# Substitutions in an antibody Fv against a biotin carboxyl carrier protein

The surface covered by the antibody consisted mainly of β-strands and neighbouring loops, where hydrophobic side chains lay among acidic residues and a few lysines. It belonged to the biotin carboxyl carrier protein subunit of acetyl-CoA carboxylase from Bacteroidota. All structures and outcomes described here were computed, and none was measured.

Target sequence: MDQLIKAMGYADKKIQAFKELKAPMPGLILEIQVSEGQDIEEGDTLLILEAMKMENVIKAPGSGKVKRILLEKGAKVDKNEVIIEMA

Starting Fv: VH: EVKLVESGGGLVKPGGSLKLSCAASGFTLSKRMMSWVRQTADKRLEWVASIFTSGSEYYSGSVKGRFTISRDIARNILYLQMSSLRSEDTAMYYCARLENRPTDLGYWGQGTLVTVSA VL: DVVVTQTPLSLPVSLGDQASISCRSSQSLLDYFGTNDLEWYLQKPGQSPKLLIYKAKDRASGVPDRFSGSGSGTDFTLKISRVEAEDLGVYYCFQDMQVPFTFGGGTKLEIK

Backbone model:
């Protein structure tokens, strides 16, 4: 009865994905878990950001396809600096 | 269908070594963060190690320097090489995919028992 | 390290009762996007842990609606509206916002 509707509603929710991943705080990029052109889903690990000696796991808030990765492992970032652009 | 099947557990003396394996099917493990989690006899759960898609390895403080997480990408197998084993390493060791996508939730294997005893 | 603390450690109930389990985190688990990185697991005797709730509030596939998660930031609650025999076991909260990932100490739900 409603399984298809749930799947379609669920897919619609994921289609409303973010356009950019911005650094939530200043830090050091320790890991980037995704590649340009990769399809990602809500909950996927995108990167690890070291801030104040803590290793913060940054997860995708929605789905989409990675267009560009603007910074790489080892880069220092400021708050709100764009790290990943979404297509 | 996702499956994670651990093997390689057993009885080992303190100071010894043991290598655990986790055969994955239903997904490509090198495209996901993969983890080992252990459970001691008192039922406490402890994250042991994770390997990220980049190949970078992260360890709990209790095992760092003694354990190595690794993978064989071609065979889709996750490993945990354990060295300098101590009695407190006695536990059920689970292979786990801890990431939760709404359409593809995390999954845990059945576990393999490691007993470290003199 | 983020410490997650469960209370109670043991929760005796009668079948049909409501049960409530608390998880408190030493640091906020609310991420930049407004999502809480807290999961709830149930481990039944002889089985591996199974996911009940992720993102603090979302039920995993196949989990009955008598299970509900609530809370945000540092204080989280798992409620079971009417305990059934199949609900007995040990419940764990878990955070994966920061390395090292950490589990609560567990809450044993048992018949009194």
């Amino acid at each position: 009865m409603d399984q298809l509707i749930k799947a379609m509603g669920y897919a619609d929710k994921k289609i409303q994905a973010f356009k950019e991943l911005k650094a939530p705080m200043p830090g050091l990029i320790l890991e980037i878990q995704v590649s340009e052109g990769q399809d990602i889903e809500e909950g996927d690990t995108l990167l690890i950001l070291e801030a104040m000696k803590m290793e913060n796991v940054i997860k995708a808030p929605g789905s989409g396809k990675v267009k560009r990765i603007l910074l790489e492992k080892g880069a220092k970032v400021d708050k709100n600096e764009v790290i990943i652009e979404m297509a | 269908e996702v499956k994670l099947v651990e093997s390689g557990g057993g009885l080992v003396k303190p100071g010894g070594s043991l290598k655990l394996s986790c055969a994955a099917s239903g997904f490509t493990l090198s495209k996901r963060m993969m983890s080992w989690v252990r459970q001691t006899a008192d039922k406490r759960l402890e994250w042991v190690a994770s390997i990220f898609t980049s190949g970078s390895e992260y360890y709990s403080g209790s095992v760092k320097g003694r354990f190595t997480i690794s993978r064989d990408i071609a065979r889709n197998i996750l490993y945990l090489q354990m060295s300098s084993l101590r009695s407190e390493d006695t536990a059920m060791y689970y292979c786990a995919r801890l990431e939760n996508r709404p359409t593809d939730l995390g999954y845990w294997g059945q576990g393999t028992l490691v007993t470290v005893s003199a | 390290d983020v410490v997650v603390t469960q209370t109670p450690l043991s929760l005796p109930v009668s079948l049909g009762d409501q049960a409530s389990i608390s998880c408190r985190s030493s640091q906020s688990l609310l991420d930049y996007f407004g999502t809480n990185d807290l999961e709830w697991y149930l481990q039944k005797p002889g089985q591996s842990p199974k996911l009940l709730i992720y993102k603090a509030k979302d039920r995993a596939s196949g989990v009955p609606d008598r299970f509900s998660g609530s809370g945000s930031g540092t204080d989280f609650t798992l409620k079971i509206s009417r305990v059934e025999a199949e609900d007995l076991g040990v419940y764990y909260c878990f955070q994966d916002m920061q390395v090292p990932f950490t589990f609560g100490g567990g809450t044993k739900l048992e018949i009194k």

Binder residues are marked HC (heavy chain) or LC (light chain), and unmarked residues belong to the target. Numbering runs sequentially along each chain. Each design was made from and compared with the current lead, initially the starting Fv.

## HC S54E

HC S54, in CDR-H2, hydrogen-bonded to E31. Per the model, glutamate here probably lowered affinity. No reliable pose emerged, but a carboxylate facing E31 would plausibly replace that bond with repulsion.

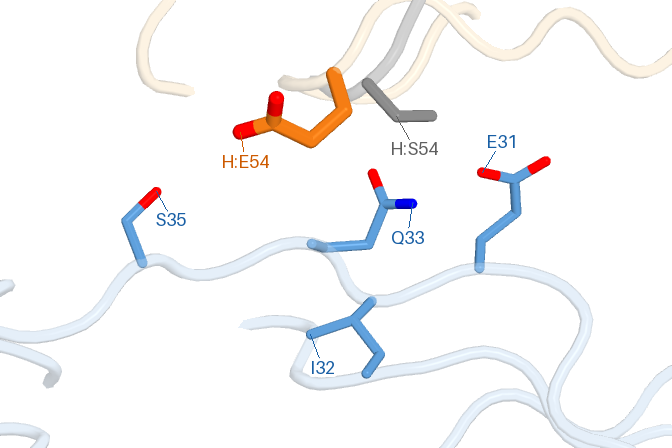
HC S54E beside E31 and Q33, with the old side chain gray, the new one orange and target residues blue. Here and below, any dashes link polar atoms that lie close in one sampled model; the discussion ignores those that don't recur across predictions.

## HC F52H

HC F52, also in CDR-H2, packed against Q33, T45 and I48. After substitution with histidine, the binder showed a predicted loss in affinity. Its placement was uncertain, although a polar ring may be a poor partner for this partly hydrophobic patch.

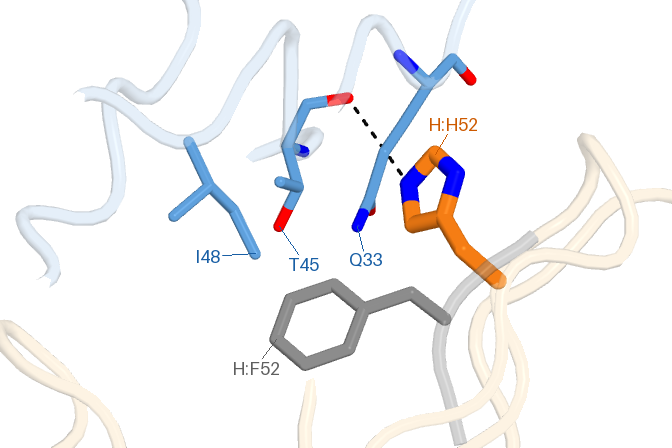
HC F52H with Q33, T45 and I48.

## HC R101Y

HC R101, in CDR-H3, lay against E41 and D44 and formed a salt bridge with the latter. Predicted binding with tyrosine was much weaker. The complex could not be modelled confidently, but this acidic loop presumably needed the positive charge.

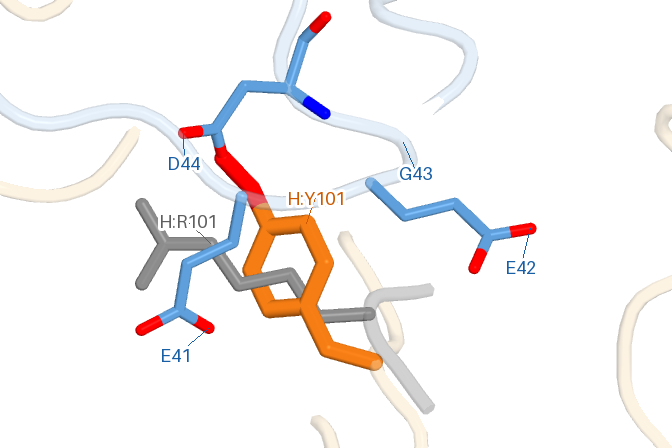
HC R101Y beside the loop from E41 to D44.

## HC E99S

HC E99, in CDR-H3, hydrogen-bonded to the backbone and side chain of T45. Our calculations indicated that serine strongly disfavored complex formation. No dependable structure resulted, though serine was probably too short to make both bonds.

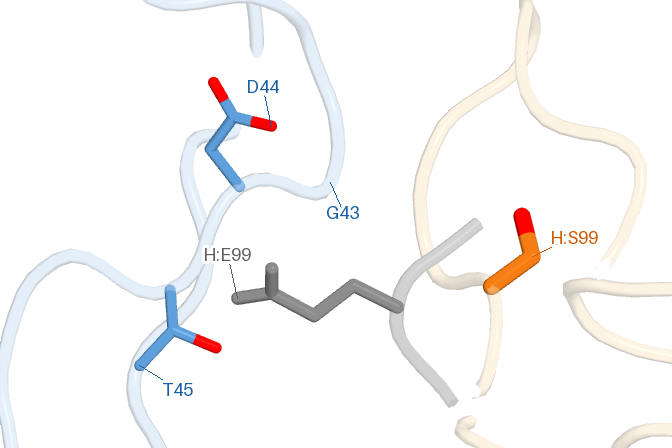
HC E99S with G43, D44 and T45.

## HC P102W

HC P102, in CDR-H3, rested against E42. Tryptophan was evaluated for its effect on binding, and the prediction was unfavorable. With the pose unresolved, excess bulk and the loss of proline's backbone rigidity both remained possible causes.

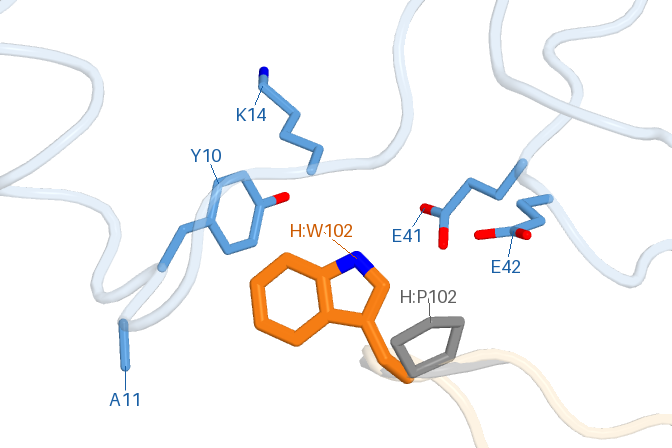
HC P102W with E41, E42 and the nearby Y10, A11 and K14.

## HC F52L

Leucine next replaced the HC F52 ring that lay on Q33, T45 and I48. Per the model, this probably left affinity about unchanged, and the current lead was retained. Leucine reached Q33 and I48 but not T45, while HC Y58 lost contact with I48. Together with the histidine design, this suggested that hydrophobicity mattered more than aromaticity.

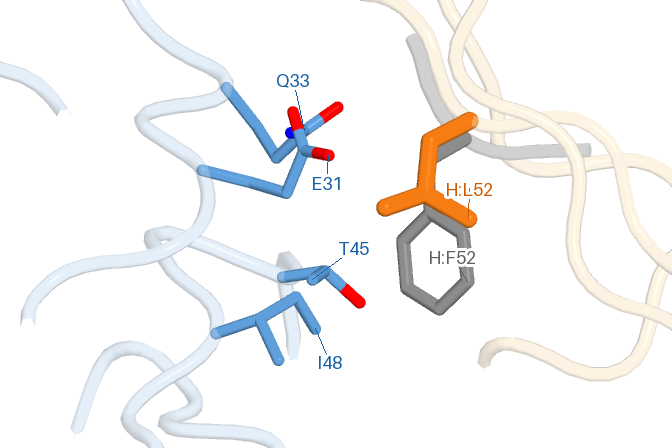
HC F52L with E31, Q33, T45 and I48.

## HC S56R

HC S56, in CDR-H2, hydrogen-bonded to E31 and K73. After substitution with arginine, predicted affinity fell below that of the current lead. Arginine packed against E31 and formed a salt bridge with it, but made no bond to K73. Its bulk, or its positive charge near that lysine, may have outweighed the new ion pair.

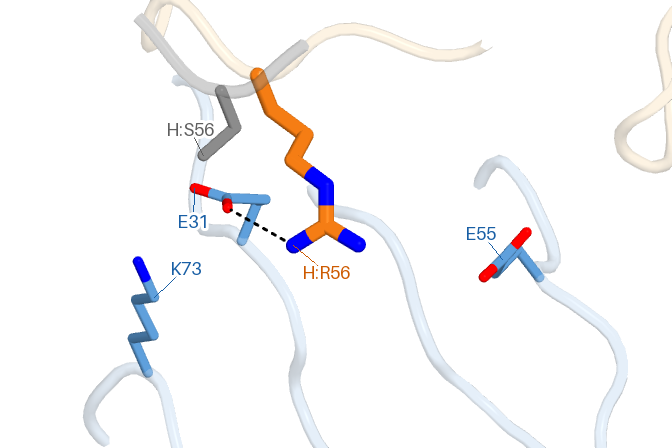
HC S56R with E31, E55 and K73.

## LC Y32R

LC Y32, in CDR-L1, packed on P24 and hydrogen-bonded to N80. Predicted binding with arginine was far weaker. No trustworthy pose was obtained, but the nearby K22 and K79 may have repelled the added charge.

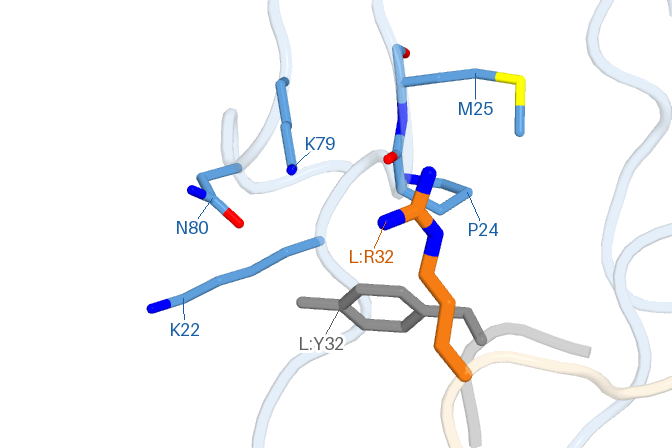
LC Y32R laid onto the earlier design's pose, with K22, P24, K79 and N80.

## LC V99K

LC V99, in CDR-L3, formed a backbone-to-backbone hydrogen bond with E55. Our calculations indicated that lysine was roughly neutral toward complex formation, so it was not adopted. It kept that bond, packed on I48 and E55 and formed a salt bridge with E55, while HC Y58 lost its packing there. That loss and the cost of desolvating the charges may have offset the gains.

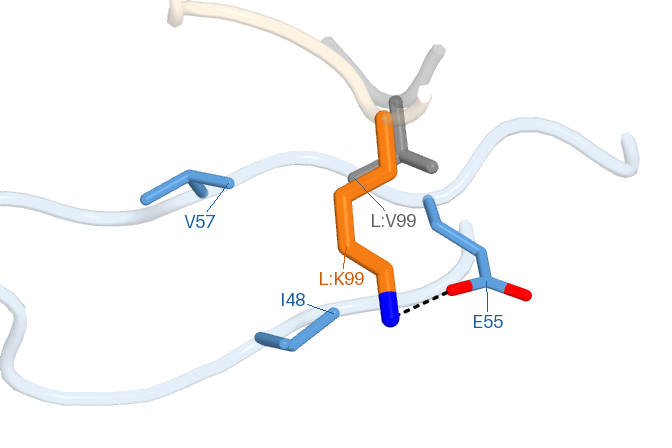
LC V99K with I48, E55 and V57.

## HC S56T

Threonine was substituted for HC S56, the hydrogen-bond partner of E31 and K73. Its predicted effect on binding was neutral, and serine was kept. Threonine bonded to and packed on E31 but lost K73. Elsewhere, LC V99 gained packing on E55 and HC R101 lost packing on D44. The K73 bond thus seemed dispensable, pointing to size or charge as arginine's difficulty.

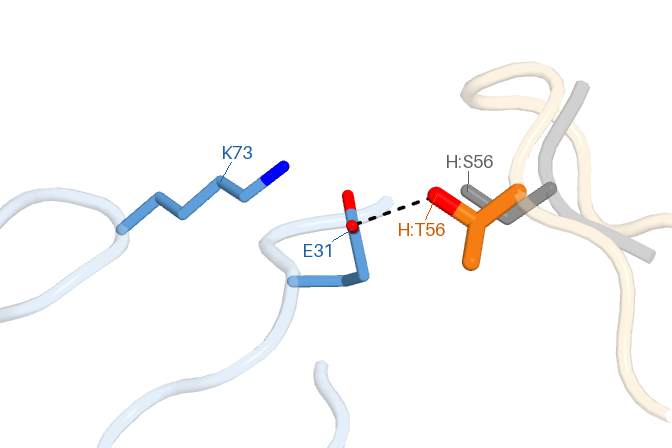
HC S56T with E31 and K73.

## LC Y32D

Aspartate replaced LC Y32, which contacted P24 and N80. Per the model, affinity probably stayed much the same, and the current lead stood. Aspartate still touched P24 but made no bond to N80. Neither the ring nor that bond appeared essential, and the neighbouring lysines may have made a negative charge more tolerable than a positive one.

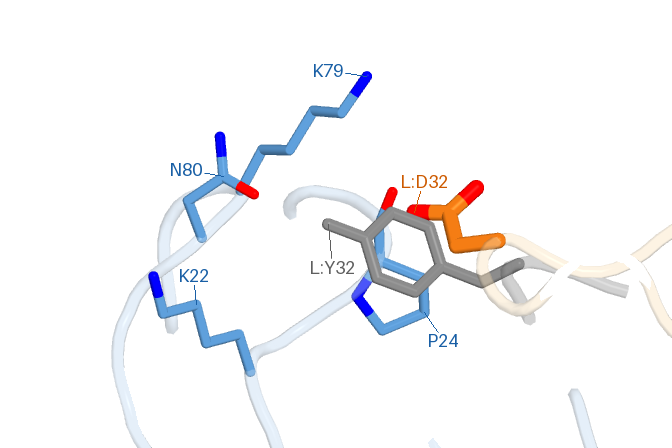
LC Y32D with K22, P24, K79 and N80.

## LC Y32M

Methionine was then placed at LC 32, where tyrosine met P24 and N80. After this substitution, the binder showed a predicted gain in affinity and became the current lead. Methionine gave up the N80 bond but packed on both L21 and P24. Its flexible, nonpolar side chain probably reached hydrophobic surface that tyrosine and aspartate left unused, without introducing arginine's charge.

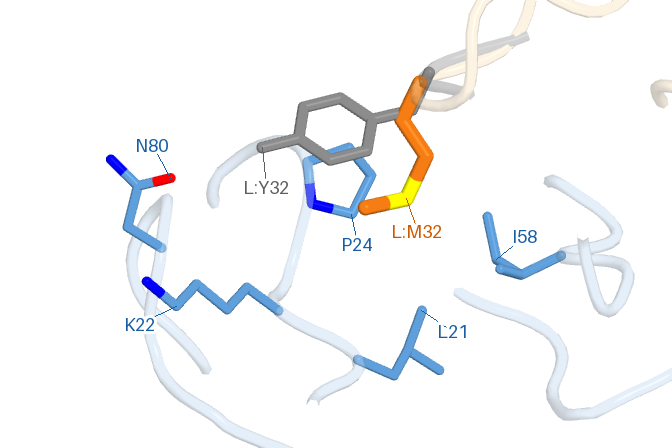
LC Y32M with L21, K22, P24, I58 and N80.

## LC Q98Y

LC Q98, in CDR-L3, packed on M54 and hydrogen-bonded to N56. Predicted binding with tyrosine was stronger, and the substitution was carried forward with LC Y32M. Tyrosine kept both interactions and added packing on N56, although HC T103 lost its hydrogen bond to E41. The broad ring probably covered this stretch of strand more fully.

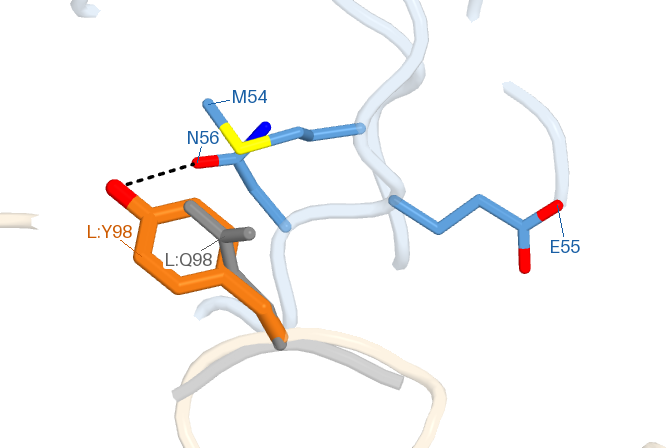
LC Q98Y with M54, E55 and N56.

## HC N100G

HC N100, in CDR-H3, only grazed E42 and G43. Our calculations indicated that glycine disfavored complex formation, so asparagine stayed. Glycine made no persistent target contact. Packing of HC R101 on E41 and of LC D37 on K59 disappeared, while LC K55 gained packing on E42. The effect was probably indirect, perhaps through a more flexible CDR-H3.

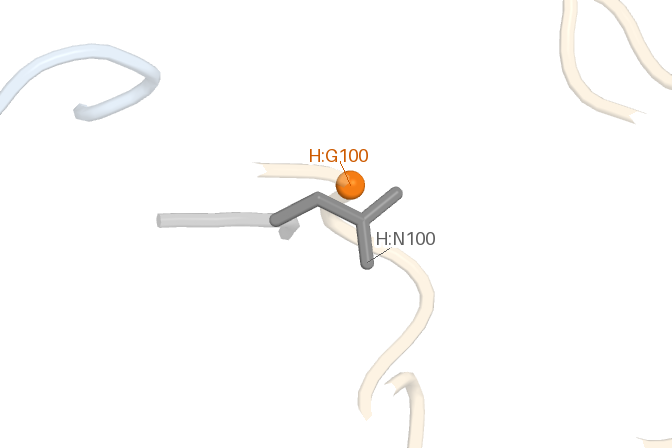
HC N100G, with the old binder laid onto the new pose and no target residue close enough to be drawn.

## LC V99L

In the current lead, LC V99 packed on E55 as well as bonding to its backbone. Leucine was evaluated here, and the predicted effect on binding was favorable, making this design the current lead. It preserved both interactions and reached I48 and V57, while LC D96 gained a backbone hydrogen bond to K59. Lysine had also reached I48, so the advantage probably came from covering both hydrophobic residues without bringing in a charge.

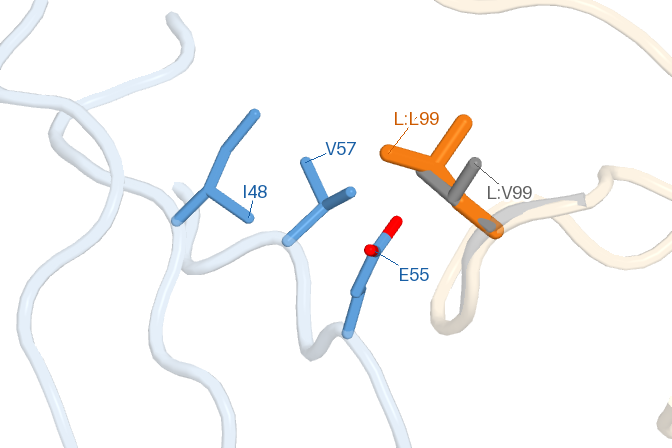
LC V99L with I48, E55 and V57.

## The final design

The best design overall was LC Y32M+Q98Y+V99L, which had a confidently modelled interface and was predicted to bind far more strongly than the starting Fv.

Final Fv: VH: EVKLVESGGGLVKPGGSLKLSCAASGFTLSKRMMSWVRQTADKRLEWVASIFTSGSEYYSGSVKGRFTISRDIARNILYLQMSSLRSEDTAMYYCARLENRPTDLGYWGQGTLVTVSA VL: DVVVTQTPLSLPVSLGDQASISCRSSQSLLDMFGTNDLEWYLQKPGQSPKLLIYKAKDRASGVPDRFSGSGSGTDFTLKISRVEAEDLGVYYCFQDMYLPFTFGGGTKLEIK

In this model, LC M32 also reached I58, and the bond between HC T103 and E41 was restored. LC Y98 packed on M54 and N56 without the hydrogen bond, consistent with packing as its main contribution.

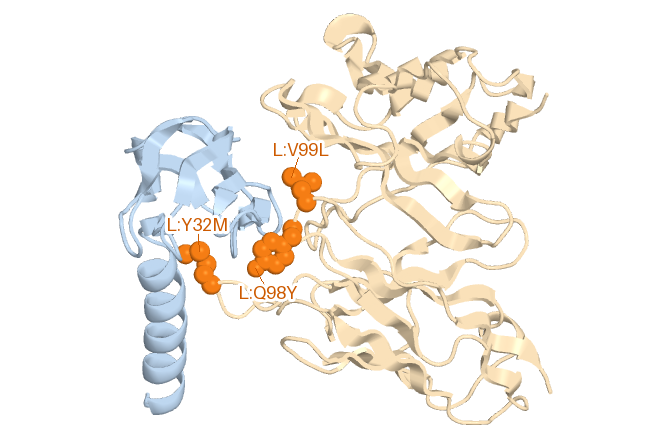
The final complex, with the target pale blue, the binder pale orange and the side chains that differ from the start as orange spheres.

## What the target wants from a binder

The predictions favored fuller, uncharged packing by the light chain: methionine at LC 32 against L21 and P24, tyrosine at LC 98 over M54 and N56, and leucine at LC 99 on I48 and V57. Backbone bonds from CDR-L3 to E55 and V57 supported this region. So did salt bridges from LC D37 and LC D96 to K59 and from LC K55 to E42, although those positions were not varied.

In the heavy chain, the predictions favored a hydrophobic residue at HC 52, small hydroxyl side chains at HC 54 and HC 56 facing E31, and an intact CDR-H3. There, HC E99 bonded to T45, HC R101 paired with the acidic loop, and HC N100 and HC P102 probably maintained the loop's shape.

The predictions argued against an acid at HC 54, histidine at HC 52, arginine near target lysines at HC 56 or LC 32, and glycine or tryptophan at HC 100 and HC 102, respectively. Neither new salt bridge, at HC 56 or LC 99, improved predicted binding, whereas every retained substitution extended packing.